Q: What are the target and the starting design?

A: The target is a STAS/SEC14 domain-containing protein from a Candidatus Thermofonsia Clade 1 bacterium, possibly just one domain of it: MPISLDPHVAQKILFQRYVAPVNPEEDMLAAVQAIRDFAQQVQGNFFVISDARQFPVTFDVLVEALDLVRRQLVGVPVRFVVIGTDEMIRLAAEAIAQRQYGGFEAGKVFATDQEAFAYCLAELQKTA

The starting design is a 63-residue minibinder: MNFDFFAFGGRKLSEYSKEELIEKYRKSARFAGDVMINHPGSTESIEKMEEYLDAVLEEIKKQ

A model of the two together, with the target as the first chain:
Amino acid sequence: MPISLDPHVAQKILFQRYVAPVNPEEDMLAAVQAIRDFAQQVQGNFFVISDARQFPVTFDVLVEALDLVRRQLVGVPVRFVVIGTDEMIRLAAEAIAQRQYGGFEAGKVFATDQEAFAYCLAELQKTA
Amino acid sequence: MNFDFFAFGGRKLSEYSKEELIEKYRKSARFAGDVMINHPGSTESIEKMEEYLDAVLEEIKKQ
């Protein structure tokens, strides 16, 4: 049911962790709302890191996630990073860059918190 | 193989209206089609997508 939120406003990184038991609809809606809220606290591009290691990944859920992001995050300067190992997560992260899914920058997928956070910090320094 | 075909929100496919199922089919088929074109080697994922699409279609036919 819960999504754990850890906003790093100074670093422009929103960390979200899905914690079992996960309710995909409720927890994904909460995750999207947290992204919208974080966008109001920072200027310019920012990262969201979504730890999906405990998320019950299914094809339908990922299709609905892409649709939810497209419908509710258009115009938000968010870049997506996911922690997870499921192949379908990787496929969805790449698909988000297609026009039909919102045309966001393609998402990145990592196995660990450390890799994900290090990537975000390195990328943000490129635009500082 | 015993996949969970729970849609977003944990509902069984039989709990959706026909109109909702048609929309699910349309969105899912688009994503599956993109994967088949852009990632044809992802055969295991594509098989799971096809199984889901078949399940949605069967439910539409029942209603």

Every structure here is computed, and every verdict on binding is a prediction rather than a measurement.

Q: How does the binder sit?

A: Its two helices cover a hydrophobic patch, with Phe31, Met49 and Tyr52 all against the target's Phe59. Its Lys24 and Lys27 meet the target's acidic Asp60, Glu64 and Asp67, and a loop lays Phe8 alongside. This design is the first reference, and any candidate that ranks better replaces it.

Q: What happens with phenylalanine in place of Ser28 and tryptophan in place of Val35? The old side chains rest on the target's Phe59 and Leu91, respectively.

A: The candidate ranks worse. The model cannot place it with confidence, perhaps because one or both rings crowd the interface.

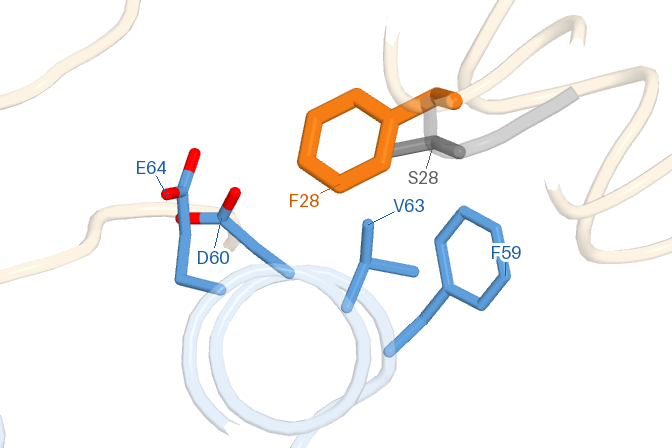
Phenylalanine (orange) in place of Ser28 (gray), with the target's Phe59, Asp60, Val63 and Glu64 (blue). These views use one predicted model apiece and draw its polar contacts as dashes; only those that persist from model to model count as bonds in the text.

Q: And arginine in place of both Lys27 and His39? The lysine pairs with the target's Glu64 and Asp67, while the histidine touches Leu91 and hydrogen-bonds to Glu94.

A: Binding is less likely, by the model. Arg27 keeps both salt bridges and Arg39 forms one with Glu94, but Arg39 also nears the target's Arg90. That repulsion may contribute, as may reduced packing by the binder's Phe31.

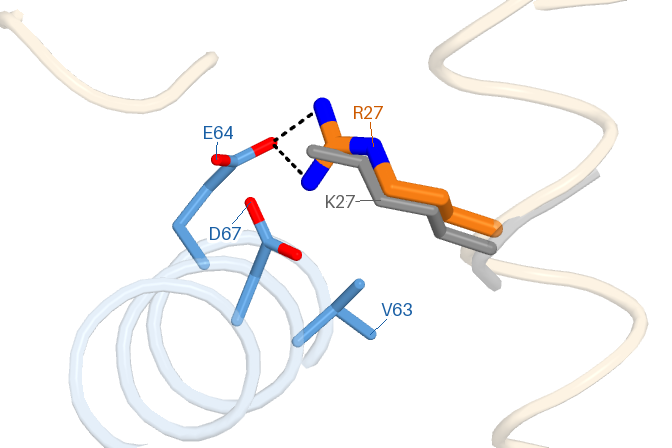
Arginine in place of Lys27, with the target's Val63, Glu64 and Asp67.

Q: What about aspartate in place of Ser45, which lies against the target's Met88?

A: It ranks worse. Asp45 touches the target's Met88 and Leu91, probably a poor setting for a charge, and the binder's Ser42 loses its hydrogen bond to the target's Glu87.

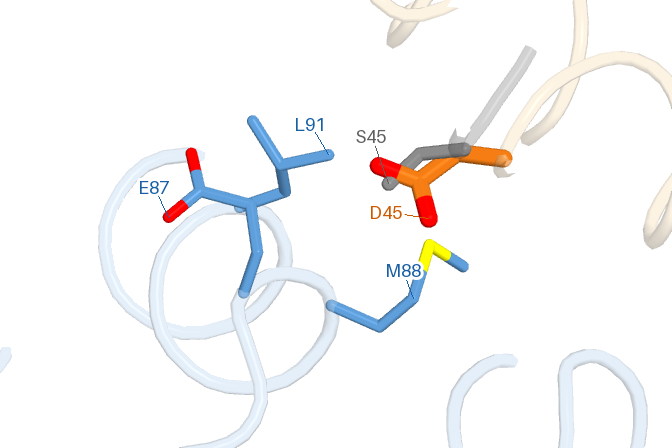
Aspartate in place of Ser45, with the target's Glu87, Met88 and Leu91.

Q: Take isoleucine in place of Ala7 and asparagine in place of Phe8. Ala7 has no stable contact, whereas Phe8 covers the target's Pro24, Glu25, Met28 and Glu64.

A: The ranking hardly moves. Ile7 only grazes Glu25 and Asn8 makes no lasting contact, so the ring seems dispensable in this pairing.

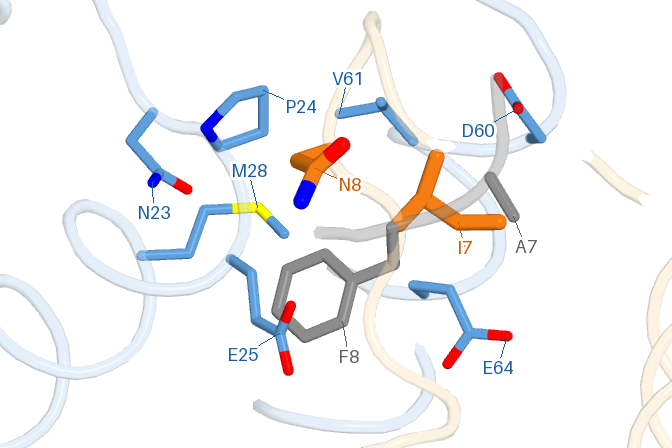
Isoleucine in place of Ala7 and asparagine in place of Phe8, with target residues including Pro24, Glu25, Met28 and Glu64.

Q: How about isoleucine in place of Lys27 and glycine in place of Ser42? Lys27 bridges to the target's Glu64 and Asp67, and Ser42 hydrogen-bonds to Glu87.

A: This candidate is less likely to bind, by the model. No reliable arrangement emerges. Neither new residue can supply those side-chain bonds, and either loss could matter.

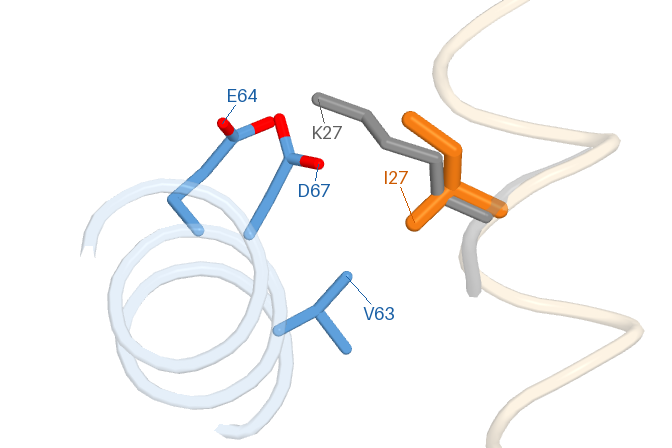
Isoleucine in place of Lys27, laid onto the reference's pose, with the target's Val63, Glu64 and Asp67.

Q: And leucine in place of Phe8, on the target's Pro24 and Met28 patch, with aspartate in place of Ser42, the partner of its Glu87?

A: They rank about level with the reference. Leu8 keeps the packing and makes a backbone hydrogen bond to the target's Asp60. Asp42 sits near the like-charged Glu87 without evident cost.

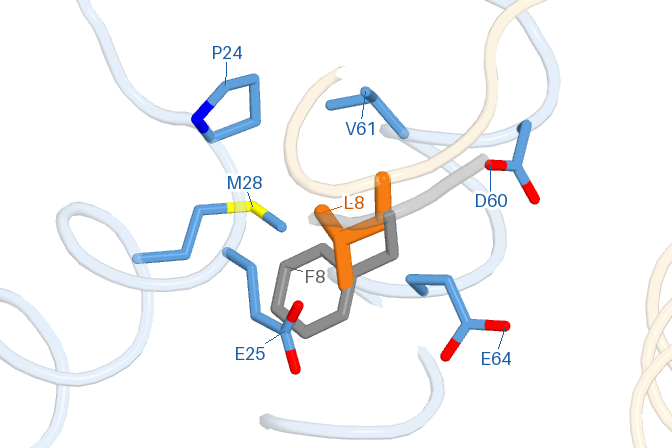
Leucine in place of Phe8, with the target's Pro24, Glu25, Met28, Asp60, Val61 and Glu64.

Q: What does leucine in place of Phe8 do alone, on that same patch?

A: Again, little changes. Leu8 retains the ring's partners, reaches the target's Val61 and bonds through its backbone to Asp60. An aliphatic side chain apparently serves as well.

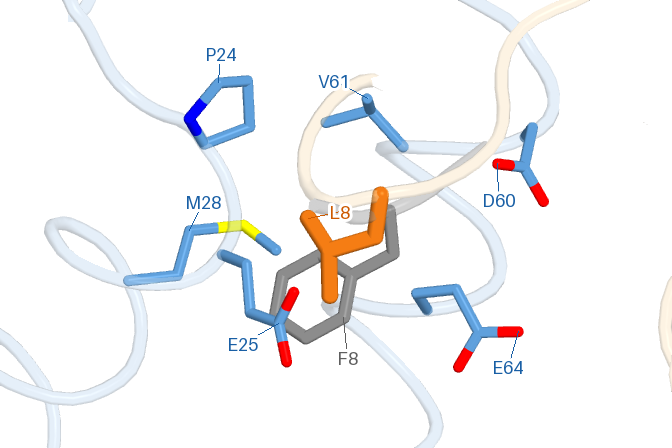
Leucine alone in place of Phe8, with target residues including Pro24, Met28 and Val61.

Q: Consider arginine in place of Asn38 and phenylalanine in place of Tyr52. Asn38 brushes the target's Gln98, while Tyr52 rests on Phe59 and Asp60 and hydrogen-bonds to the latter.

A: The pair ranks better and becomes the reference. Arg38 still only brushes Gln98, Phe52 keeps the packing without the hydrogen bond, and the binder's His39 gains packing on the target's Glu94. A less polar ring may suit Phe59, but the credit cannot be divided.

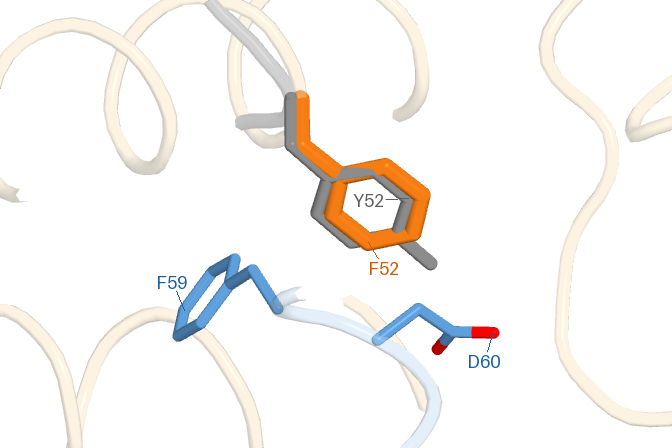
Phenylalanine in place of Tyr52, with the target's Phe59 and Asp60.

Q: What of methionine in place of Phe8 and phenylalanine in place of Ser45? The old residues touch the target's Pro24 patch and Met88, respectively.

A: By the model, binding becomes less likely. Met8 preserves the loop's contacts, and Phe45 reaches the target's Phe59, Met88 and Leu91. The binder's Phe31 and Val35 both lose Leu91, suggesting that the new ring displaces them.

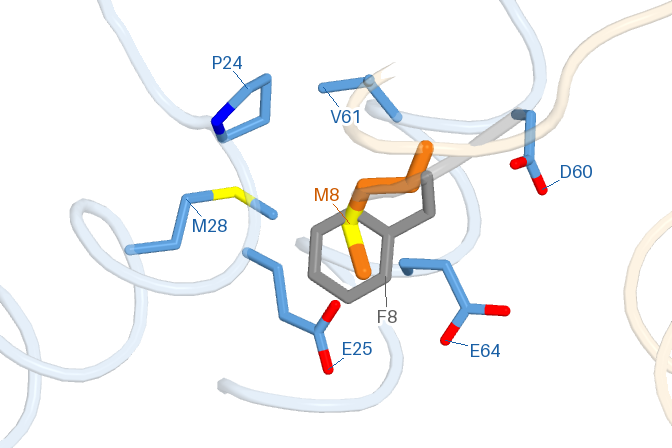
Methionine in place of Phe8, with target residues including Pro24, Met28 and Val61.

Q: And threonine in place of Lys24, which bridges to the target's Asp60 and Glu64, with methionine in place of Ser45, beside its Met88?

A: The candidate ranks far worse. Thr24 scarcely reaches Glu64, while Met45 lies on the target's Glu87, Met88 and Leu91. The lost salt bridges are a plausible cause, though the added bulk may share the blame.

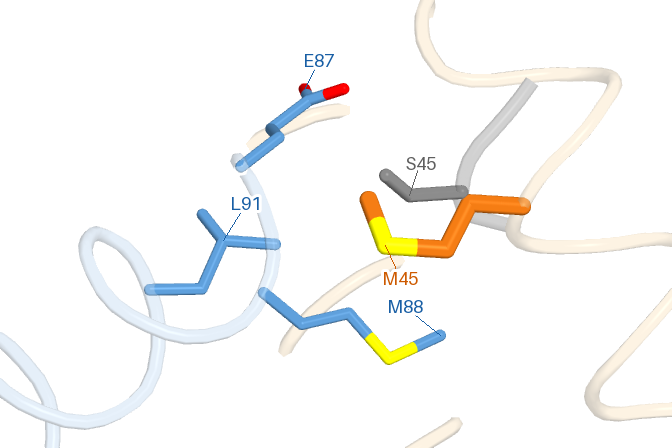
Methionine in place of Ser45, with the target's Glu87, Met88 and Leu91.

Q: What about arginine in place of Ala7 and serine in place of Asp34? In this reference they skim the target's Asp60 and Gln98, respectively.

A: There is no clear difference in rank. Arg7 remains at the fringe of Asp60, and Ser34 hydrogen-bonds to Gln98, a peripheral bond that seems to add little.

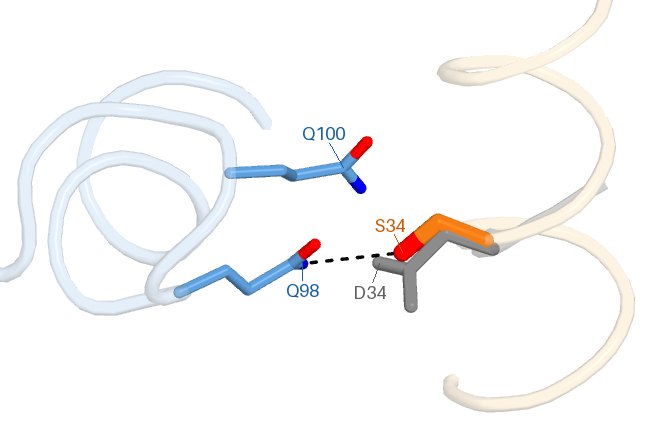
Serine in place of Asp34, with the target's Gln98 and Gln100.

Q: Take isoleucine in place of Lys24, the partner of the target's Asp60 and Glu64, and tyrosine in place of Phe52, which lies on its Phe59 and Asp60.

A: That ranks worse. Ile24 has no persistent contact, while Tyr52 packs as the phenylalanine does. The missing charge probably hurts, although this also undoes a mutation from the earlier gain.

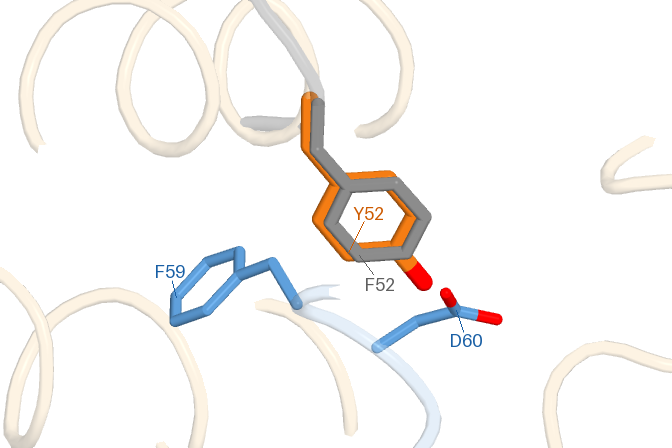
Tyrosine in place of Phe52, with the target's Phe59 and Asp60.

Q: How do tryptophan in place of Ser28 and tyrosine in place of Ser45 fare? The serines touch the target's Phe59 and Met88, respectively.

A: The model makes this candidate far less likely to bind. Trp28 spreads over the target's Phe59, Asp60 and Val63 and hydrogen-bonds to Glu64, while Tyr45 meets Glu87 and Met88. Yet the binder's Lys24 loses Asp60, and its Phe31 loses Leu91 and Ala95. The bulk seems to disrupt existing contacts.

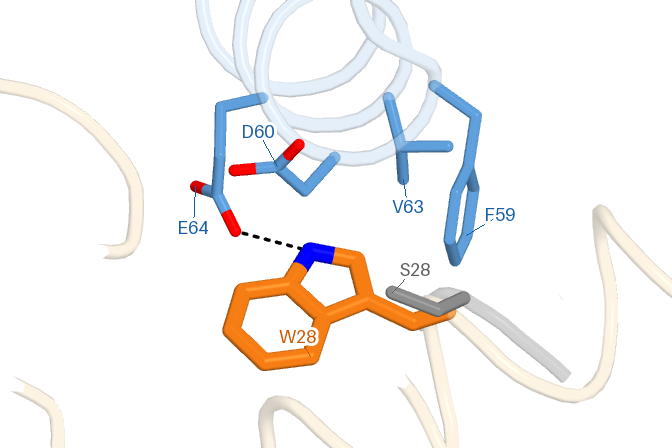
Tryptophan in place of Ser28, with the target's Phe59, Asp60, Val63 and Glu64.

Q: And leucine in place of Arg30, which leans on the target's Gln100?

A: The rank is essentially unchanged. Leu30 just brushes the target's Tyr101, so the Gln100 contact appears optional.

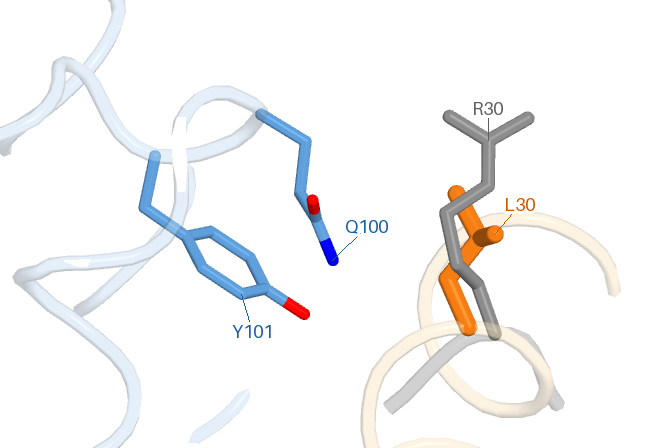
Leucine in place of Arg30, with the target's Gln100 and Tyr101.

Q: What about tyrosine in place of Ala32, which hardly reaches the target's Phe59?

A: It ranks much the same. Tyr32 gets no real hold on Phe59 either, which may explain why, and the binder's Arg30 slips off the target's Gln100.

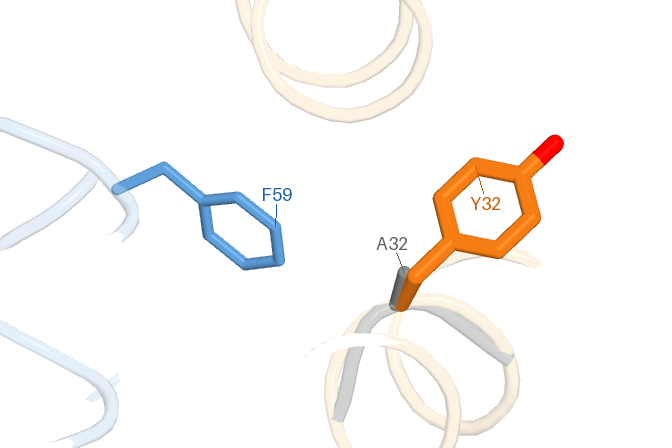
Tyrosine in place of Ala32, with the target's Phe59.

Q: And lysine in place of Arg30, against the target's Gln100?

A: Binding is about as likely as before, by the model. Lys30 keeps the packing and hydrogen-bonds to Gln100, again suggesting a tolerant position.

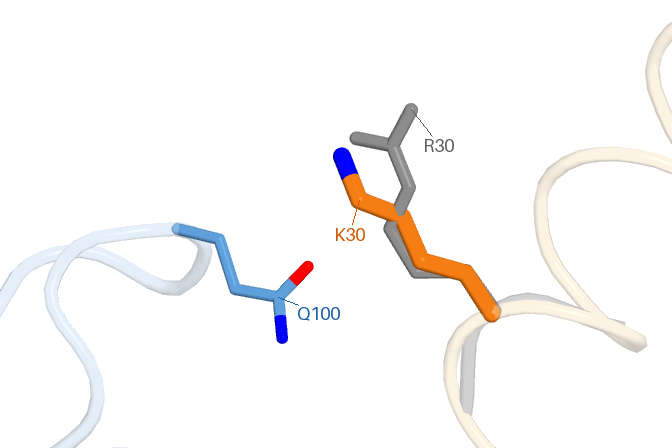
Lysine in place of Arg30, with the target's Gln100.

Q: What happens with threonine in place of Ala7, which skims the target's Asp60?

A: It ranks far better and becomes the reference. Thr7 settles against Asp60, and the binder's Phe6 gains packing on the target's Pro24 and Pro56 and a backbone hydrogen bond to Thr58. The binder's Ser45 and Lys48 stop packing on the target's Met88. Threonine's small, polar, branched side chain may seat the loop in a way that isoleucine and arginine, in their paired mutations, do not.

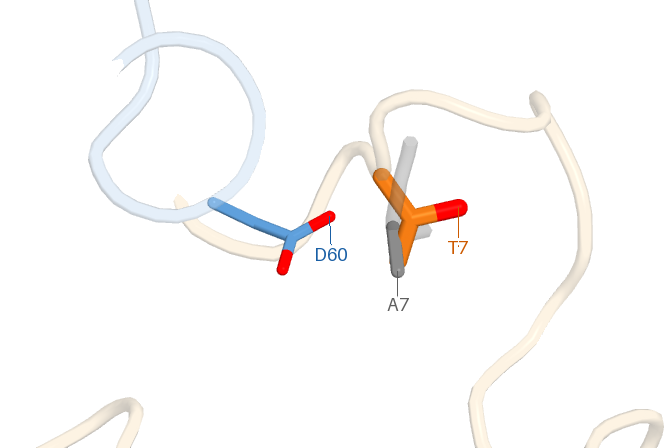
Threonine in place of Ala7, with the target's Asp60.

Q: Which design is best overall?

A: That one, carrying Thr7, Arg38 and Phe52. It ranks far better than the start, with a confidently predicted interface: MNFDFFTFGGRKLSEYSKEELIEKYRKSARFAGDVMIRHPGSTESIEKMEEFLDAVLEEIKKQ

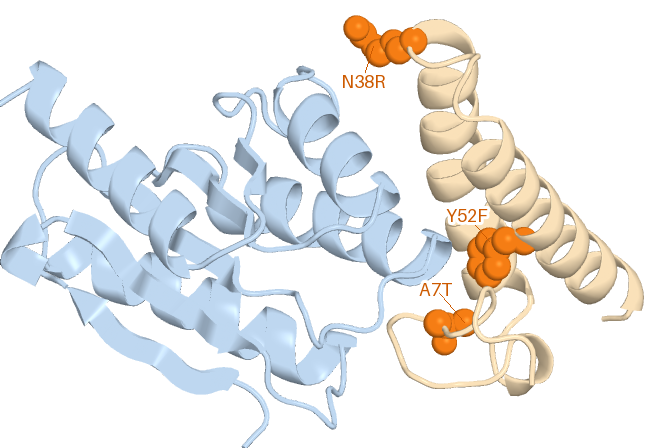
The final complex, with the target pale blue, the binder pale orange and side chains differing from the start as orange spheres.

Q: What does this target want from a binder?

A: The predictions favor hydrophobic cover for the target's Phe59, Met88 and Leu91, supplied by the binder's Phe31, Val35, Met49 and Phe52. They favor lysines at binder positions 24 and 27, facing the target's Asp60, Glu64 and Asp67, though each is changed only alongside another mutation. The clearest single gain is threonine at 7, with Phe6 lying along the target's Pro56 and Thr58. Binder position 8 accepts leucine, and positions 30 and 32 look tolerant.

Small residues appear safest at binder positions 28 and 45. The predictions argue against aspartate at 45 and, from paired mutations, against bulky side chains at 28, 35 or 45, whose added contacts can come at the expense of Phe31's.